Recognition of a Crassostrea IMPACT homolog by a nanobody

An exposed β-strand poses a double problem: a partner must satisfy its backbone hydrogen bonds while accommodating the side chains around it. On the Protein IMPACT homolog from Crassostrea, such a strand carried acidic groups and lay beside aromatic residues and a helical arginine. Computation alone, without measurement, supplied the structures and decided whether each change strengthened, weakened or maintained binding.

Target, possibly a single domain: MYITGKSVEDNGNRFIGHATTAISYKQIRKSIVEVMRKEGVPSATHNVYAFRFQGQDGTIHEGSDDDGEYGAGRHLLKSLTDHEINNVLVIVSRWFSGNKLGPRRFTHISEVGLSAAKKLANNGLRKCIVLIPQ

Starting nanobody: QVQLQESGGGLEQPGGSLRLSCATSGVISGLKEVGWYRQAPGKQRELVATFSSDGIINYADFVEGRFTISRDNAKNTVYLQMNGLRPEDTAVYYCHAEESFPGSTPTYYYWGQGTQVTVSS

Computed backbone of the complex, before any changes:
């Protein structure tokens, strides 16, 4: 189940992020297929993604895909790492207007990607029955 | 997916040497990049050295020529030779790899469990 974050529009370009919990490569593959079935997503110019999860052996597994938005996947992954967001797949859809944004596109990608990821994390916290400090 | 296992950490005196090894479960020459990161207590994980598939080597500024990264493609192993060790080199050292496949767009990033290096007087 995907959580959709805020959207951004800049000079006709549109950006929106989607996030879902993922803890295995199998879940990553399934989730990518599922998001490509969402209305509007297949029509995006780029569907950039990044994921980060801790495996059962305690190791960190990460990946990204630019989907033609050069450098964007690694940038999105760095945004997740910098905010200590784990066990997630984040996908950012962009509709190119014909108007280039230069470096601003990366700011938008991390902003909408983090919006979705943080919304997903907050939804998970509200479902917790007990918080145990230690 | 690629699994990484570090070894060779331990206790050493200032000015001493250690050689870290990282065994990979995949073909090392097929990896886009391999390298070493470290994390001291209370600090963020930081780059130490990288070795790319095209042969480009990079070192963090703090290395100051004291460390050498190398790889043995036949053994699928990455090494970090650490000379002139200092107390500030005390950290957990992590092996790291990047994997990309021809004809595919995703890049995958792998981490080992880490090996402790301690430098004390």
């Amino acid at each position: 189940m995907y959580i959709t974050g805020k959207s951004v529009e800049d000079n006709g370009n549109r950006f929106i992020g989607h996030a879902t919990t993922a803890i295995s490569y199998k879940q990553i593959r399934k989730s990518i297929v599922e998001v490509m079935r969402k209305e509007g997503v297949p029509s995006a110019t780029h569907n950039v993604y990044a994921f980060r999860f801790q495996g059962q052996d305690g190791t960190i597994h990460e990946g990204s895909d630019d989907d033609g938005e050069y450098g964007a996947g690694r940038h999105l992954l760095k945004s997740l790492t910098d905010h200590e967001i784990n066990n997630v797949l984040v996908i950012v859809s962009r509709w190119f207007s014909g108007n280039k944004l230069g470096p601003r596109r990366f700011t938008h990608i991390s902003e909408v990607g983090l919006s979705a990821a943080k919304k997903l994390a907050n939804n998970g916290l509200r479902k917790c029955i007990v918080l145990i400090p230690q | 997916q690629v699994q990484l296992q570090e070894s060779g950490g331990g206790l050493e005196q200032p000015g001493g040497s250690l050689r870290l090894s990282c065994a990979t479960s995949g073909v090392i020459s097929g990896l886009k990049e391999v390298g070493w990161y470290r994390q001291a207590p209370g600090k963020q994980r930081e780059l130490v050295a990288t070795f790319s598939s095209d042969g480009i080597i990079n070192y963090a500024d703090f290395v100051e020529g004291r460390f050498t990264i190398s790889r043995d493609n036949a053994k699928n192993t990455v090494y970090l030779q650490m000379n002139g060790l200092r107390p500030e080199d005390t950290a957990v050292y992590y092996c790291h790899a990047e994997e990309s496949f021809p004809g595919s767009t995703p890049t995958y990033y792998y981490w080992g469990q880490g090996t402790q290096v301690t430098v004390s007087s």

Numbering ran sequentially along each chain, not by an antibody scheme. Initially, the nanobody's CDR3 loop paired with the target's backbone at Glu62 and Ser64, flanked by framework contacts. All mutations were in the nanobody, and each mutant was built from and compared with the best design so far.

(1) The first mutant combined p.Thr105Val, p.Pro106Asp, p.Tyr108Trp and p.Tyr110Ile. Thr105 had hydrogen-bonded to target Asp65, with Pro106 alongside; Tyr108 had rested against target Tyr25 and Phe51, and Tyr110 had grazed Tyr25. The mutant underperformed in silico. Its placement was uncertain, but losing a hydroxyl and adding a carboxylate plausibly disfavored the approach to Asp65.

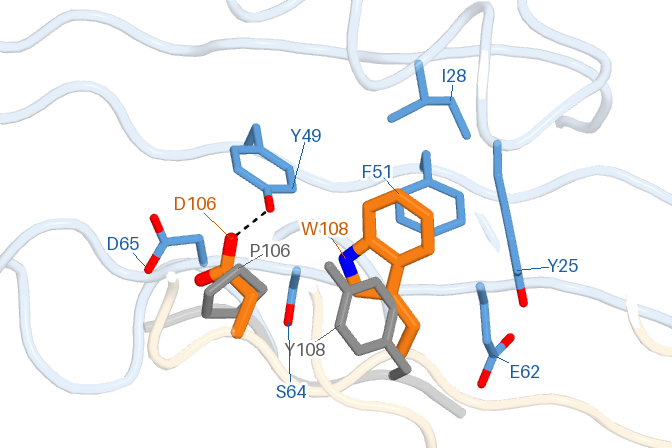
Mutations p.Tyr108Trp and p.Pro106Asp near target Tyr25, Phe51 and Asp65, with old side chains gray, new ones orange and target residues blue. Throughout, dashed lines are the polar contacts of just the one model drawn; a bond that most other predictions lack is treated as absent in the text.

(2) Next came p.Thr105Lys, p.Thr107Arg, p.Tyr108Lys and p.Tyr109Val. Thr107 had paired backbones with target Ser64. Tyr109 had done so with target Glu62, also hydrogen-bonding to Ser64 and contacting Gly63, Arg74 and Leu77. A large loss was predicted, with no reliable binding geometry. Positive charge apparently could not compensate for the missing rings.

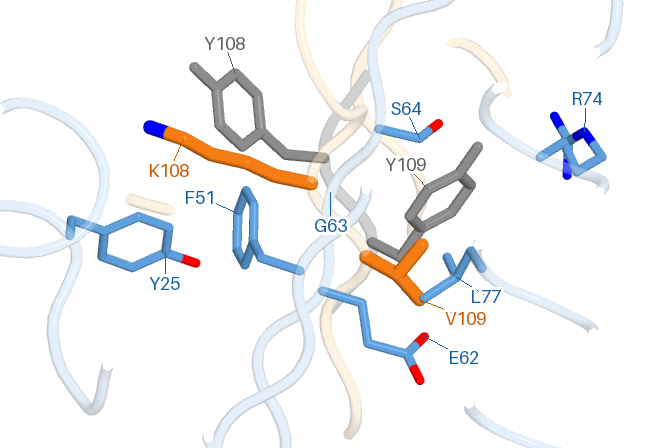
Mutations p.Tyr109Val and p.Tyr108Lys overlaid on the earlier pose, near target Phe51, Glu62 and Arg74.

(3) The set p.Glu98Leu, p.Thr107Lys, p.Tyr109Asn and p.Tyr110Gly included Glu98, the salt-bridge partner of target Arg74. It was predicted to diminish binding greatly. No dependable complex emerged, perhaps because Arg74 lost both its countercharge and the neighboring Tyr109 ring.

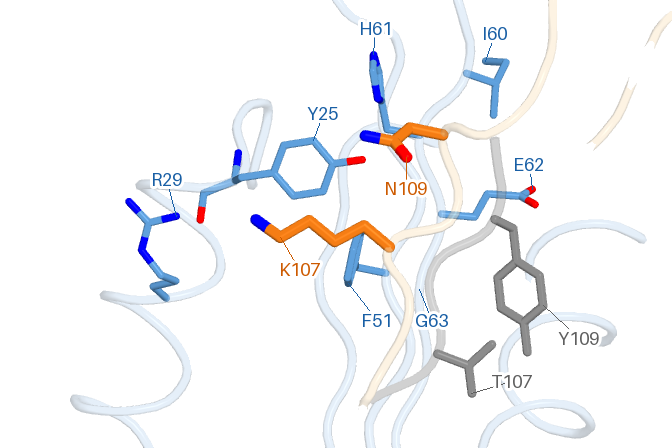
Mutations p.Tyr109Asn and p.Thr107Lys superimposed on the earlier pose, near target Glu62 and Gly63.

(4) Mutations p.Thr105Met, p.Pro106His, p.Tyr108Val and p.Tyr109His altered the residues facing target Asp65 and the tyrosines following them. They were predicted to be harmful. The new contacts were unresolved; valine and histidine probably covered less surface than the tyrosines.

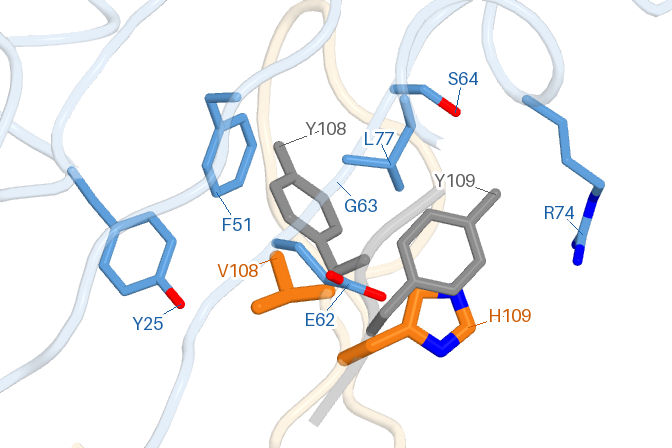
Mutations p.Tyr109His and p.Tyr108Val near target Tyr25, Phe51 and Arg74.

(5) With p.Glu98Gln, p.Tyr108Ala and p.Tyr109Trp, the salt bridge and both central tyrosines changed together. The mutant underperformed badly in silico and could not be placed reliably. Alanine presumably left target Tyr25 and Phe51 uncovered.

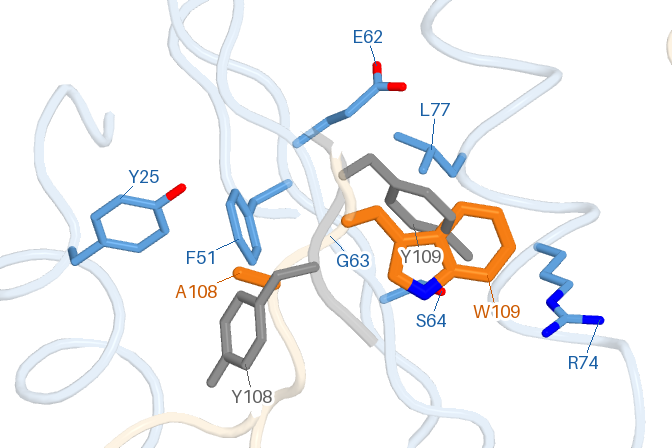
Mutations p.Tyr109Trp and p.Tyr108Ala near target Tyr25, Phe51 and Leu77.

(6) Mutations p.Ser29Asp and p.Ile57Thr, at positions without persistent target contact, accompanied p.Pro106Val and p.Thr107Lys, facing target Asp65 and Ser64. A gain was predicted, and all four were carried forward. Val106 still touched Asp65, and Lys107 kept the backbone bond. Binder Lys32 no longer approached the like-charged target Arg74. Reduced repulsion may have helped, as may valine's preference for extended strands.

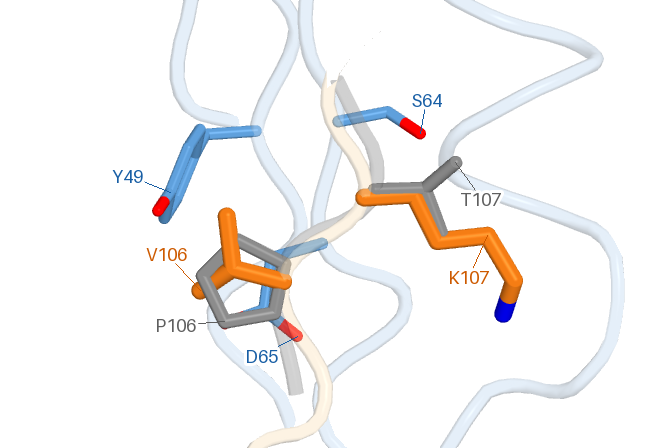
Mutations p.Pro106Val and p.Thr107Lys near target Tyr49, Ser64 and Asp65.

(7) Reversions p.Val106Pro and p.Lys107Thr, at those same strand contacts, joined the noncontacting p.Ile56Thr. The result was a large predicted loss. Local contacts persisted, but binder Lys32 again neared target Arg74. This suggested that positions 106 and 107 had contributed to the preceding gain, although p.Ile56Thr confounded the comparison.

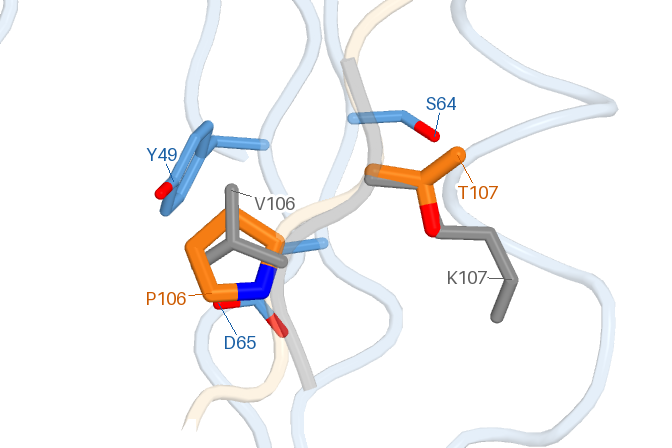
Mutations p.Val106Pro and p.Lys107Thr near target Tyr49, Ser64 and Asp65.

(8) Mutations p.Glu98Gln, p.Tyr108Phe and p.Tyr110Trp altered the partners of target Arg74, Phe51 and Tyr25. Though chemically conservative, they were predicted to be very harmful, and the complex became uncertain. The lost charge, missing hydroxyl or larger ring could each have been responsible.

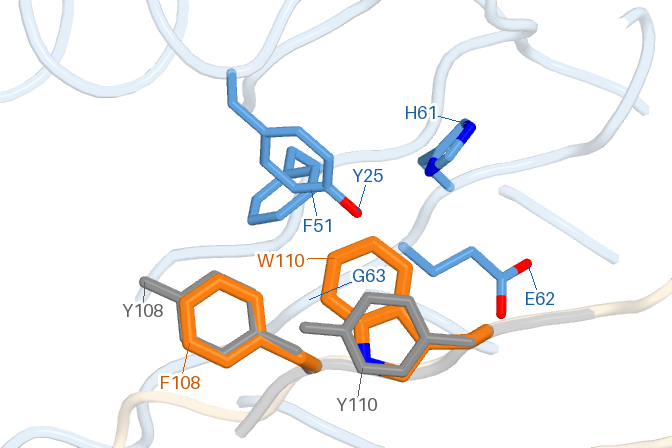
Mutations p.Tyr108Phe and p.Tyr110Trp overlaid on the earlier pose, near target Tyr25, Phe51 and His61.

(9) Mutations p.Ser52Ala in CDR2 and p.Glu99Gln and p.Phe101Tyr in CDR3 involved no lasting target contacts. The mutant outperformed in silico and became the best design so far. The new residues also made none, while framework Gln113 gained contact with target Gly58. The contacts did not clearly explain the improvement.

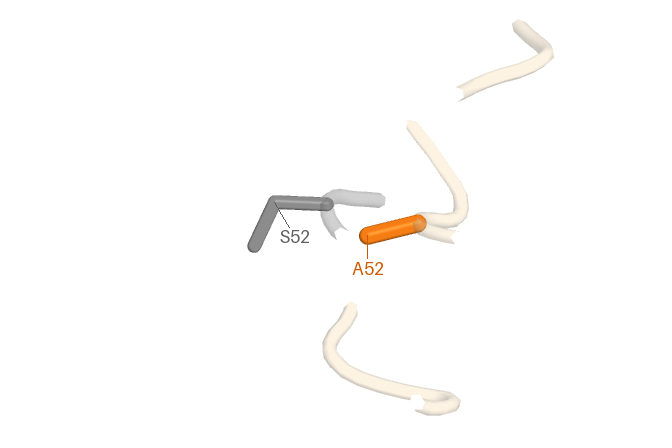
Mutation p.Ser52Ala, with no target residue near enough to draw.

(10) The next mutant carried p.Thr105Ser, p.Tyr108Arg, p.Tyr109Ile and p.Tyr110Ile, the last at a tyrosine now lying against target His61. Predicted binding fell sharply, leaving no trustworthy arrangement. Serine retained a hydroxyl, so the lost rings seemed the likelier cause.

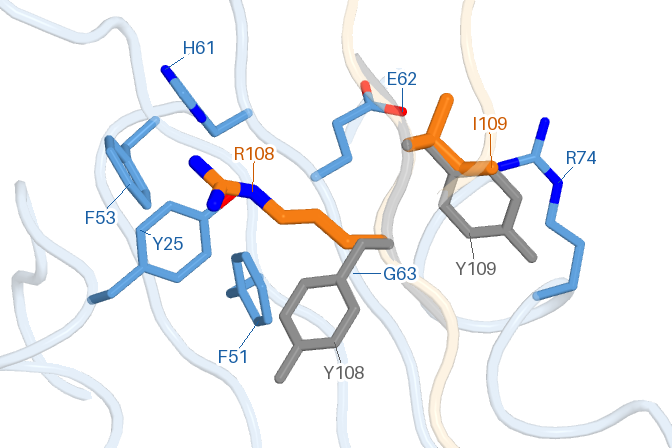
Mutations p.Tyr109Ile and p.Tyr108Arg superimposed on the earlier pose, near target Phe51, Glu62 and Arg74.

(11) Mutations p.Asp29Ser, p.Gly30Ser and p.Ile56Thr affected noncontacting positions, and p.Val106Ile a neighbor of target Asp65. They were predicted to be harmless but brought no clear gain and were not retained. Ile106 touched Asp65 and additionally target Tyr49, suggesting room for either β-branched hydrophobe. Tolerance of p.Ile56Thr here further implicated the reversions in mutant 7.

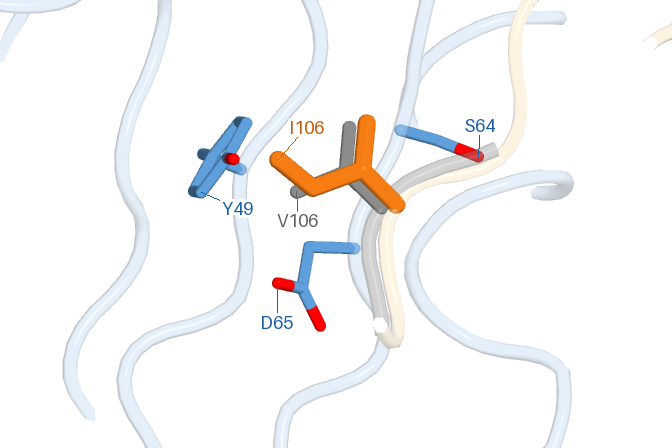
Mutation p.Val106Ile near target Tyr49, Ser64 and Asp65.

(12) Mutation p.Val106Tyr, beside target Asp65, came with p.Tyr108Phe, p.Tyr109Phe and p.Tyr110Phe, across the aromatic contacts. The predicted loss was large and the geometry unresolved. Either the tyrosine hydroxyls mattered, or a ring at 106 fitted poorly, or both.

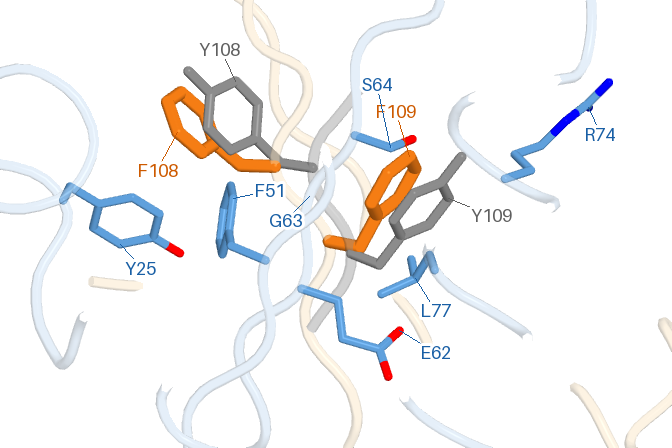
Mutations p.Tyr109Phe and p.Tyr108Phe near target Tyr25, Phe51 and Arg74.

(13) Mutations p.Thr105Tyr, p.Val106Asp, p.Tyr108Val and p.Tyr110Arg changed the partners of target Asp65, Phe51 and His61. The mutant underperformed severely in silico, without a credible docking mode. Keeping Tyr109 was insufficient, possibly because Asp106 repelled Asp65 and Val108 covered too little.

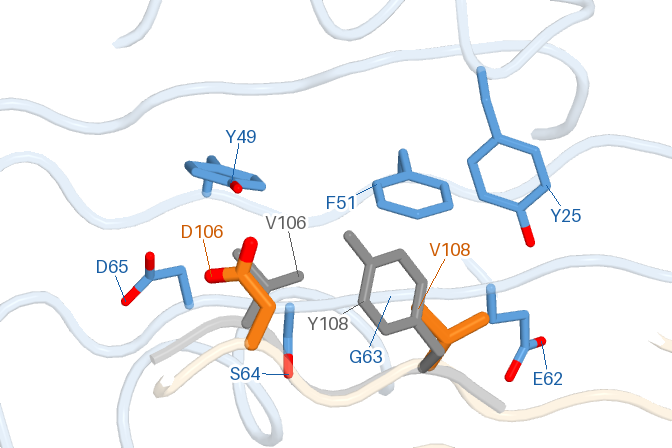
Mutations p.Val106Asp and p.Tyr108Val overlaid on the earlier pose, near target Phe51 and Asp65.

(14) Alongside p.Thr105Gln, at the hydrogen bond to target Asp65, came p.Tyr108Arg, p.Tyr109Arg and p.Tyr110Arg in the aromatic stretch. They were predicted to diminish binding steeply. No orientation was dependable; despite the strand's acidity, Arg109 would probably have faced the positive target Arg74.

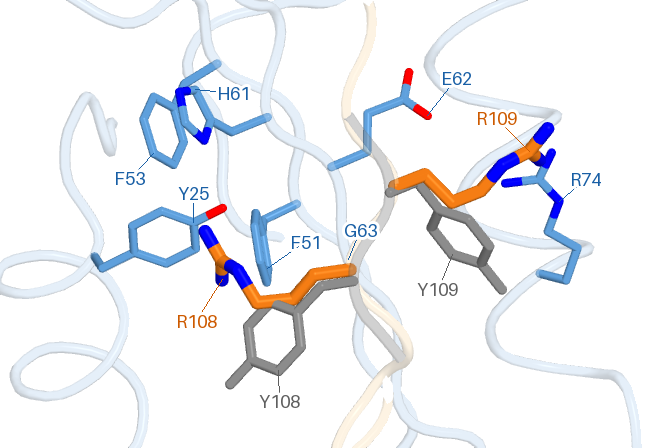
Mutations p.Tyr109Arg and p.Tyr108Arg superimposed on the earlier pose, near target Phe51, Glu62 and Arg74.

(15) Mutations p.Thr105Asp and p.Val106Trp replaced the neighbors of target Asp65, and p.Tyr108Val and p.Tyr109Val the central rings. A large predicted loss followed, with the interface ill-defined. Valine's strand preference apparently could not offset the smaller contact surface and possible repulsion between the aspartates.

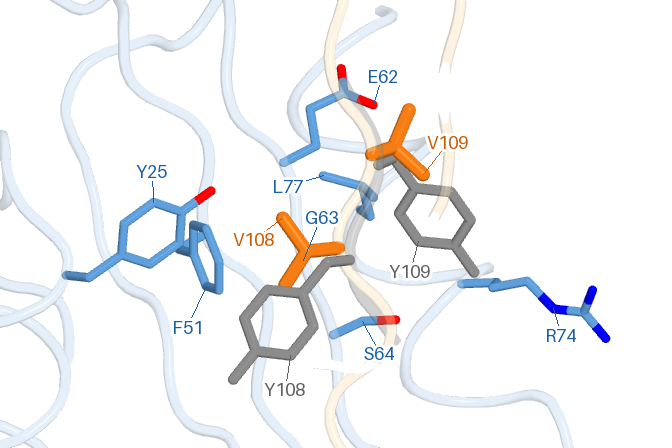
Mutations p.Tyr109Val and p.Tyr108Val near target Tyr25, Phe51 and Leu77.

(16) Mutations p.Leu31Phe, p.Lys32Asn and p.Ile56Arg, at positions then lacking stable contact, accompanied p.Lys107Gln, paired with target Ser64. The set was predicted to boost binding and was adopted. Only Gln107 among them engaged the target, preserving the backbone bond, so lysine's charge appeared dispensable. Framework Gln1 lost a hydrogen bond to target Tyr25 and settled against His61. No single mutation could be credited.

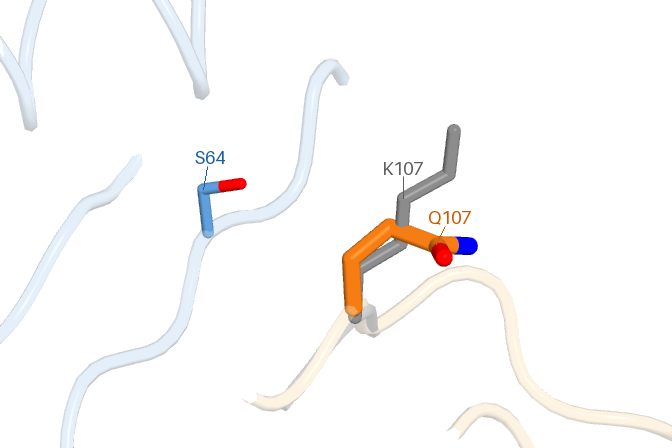
Mutation p.Lys107Gln beside target Ser64.

(17) Mutations p.Thr105Arg, p.Gln107Tyr, p.Tyr108Met and p.Tyr109Trp spanned the strand contacts, including Tyr109, now hydrogen-bonded to target Arg74. They were predicted to be strongly harmful, and the fit became uncertain. Methionine and tryptophan may have supplied bulk without tyrosine's shape or hydroxyl.

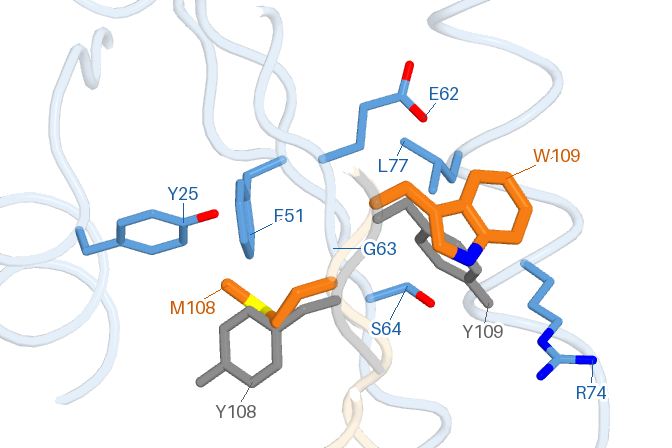
Mutations p.Tyr109Trp and p.Tyr108Met near target Phe51, Glu62 and Arg74.

Mutant 16, incorporating the gains of mutants 6 and 9, was the best overall. It far outperformed the starting nanobody in silico, with a confidently modelled interface.

Final nanobody: QVQLQESGGGLEQPGGSLRLSCATSGVIDGFNEVGWYRQAPGKQRELVATFASDGRTNYADFVEGRFTISRDNAKNTVYLQMNGLRPEDTAVYYCHAEQSYPGSTVQYYYWGQGTQVTVSS

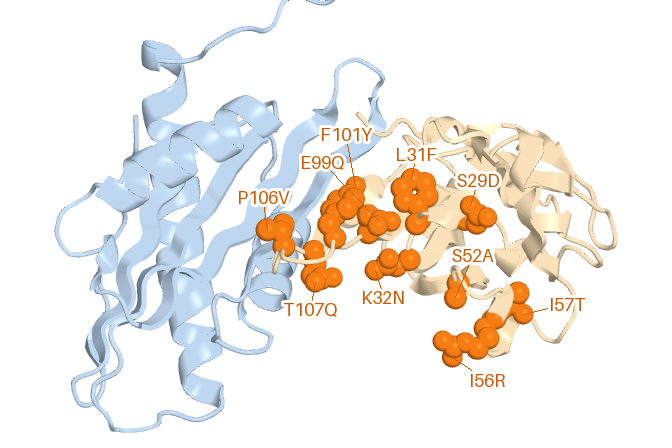
The final complex, with the target pale blue, the nanobody pale orange and side chains differing from the start as orange spheres.

The predictions favored an extended binder segment whose residues 107, 109 and 111 paired backbones with target Ser64, Glu62 and Ile60. They favored tyrosine at 108 against target Tyr25 and Phe51, at 109 against Glu62, Arg74 and Leu77, and at 110 against His61. Near target Asp65, they supported Thr105 as a hydrogen-bond donor and valine or isoleucine at 106; position 107 accepted lysine or glutamine. The framework completed the interface, with binder residues 1–4 along target Asp57, Thr59 and His61, Trp111 against Ile60 and Glu62, and Gln113 at Gln54 and Gly58.

Every mutant replacing Tyr108 or Tyr109 was predicted to bind worse, even with other aromatics, although neither position was changed alone. More tentatively, the predictions argued against acidic residues beside target Asp65, positive charge near target Arg74, restoring Pro106 with Thr107, and replacing binder Glu98, though its salt bridge was not among the final contacts.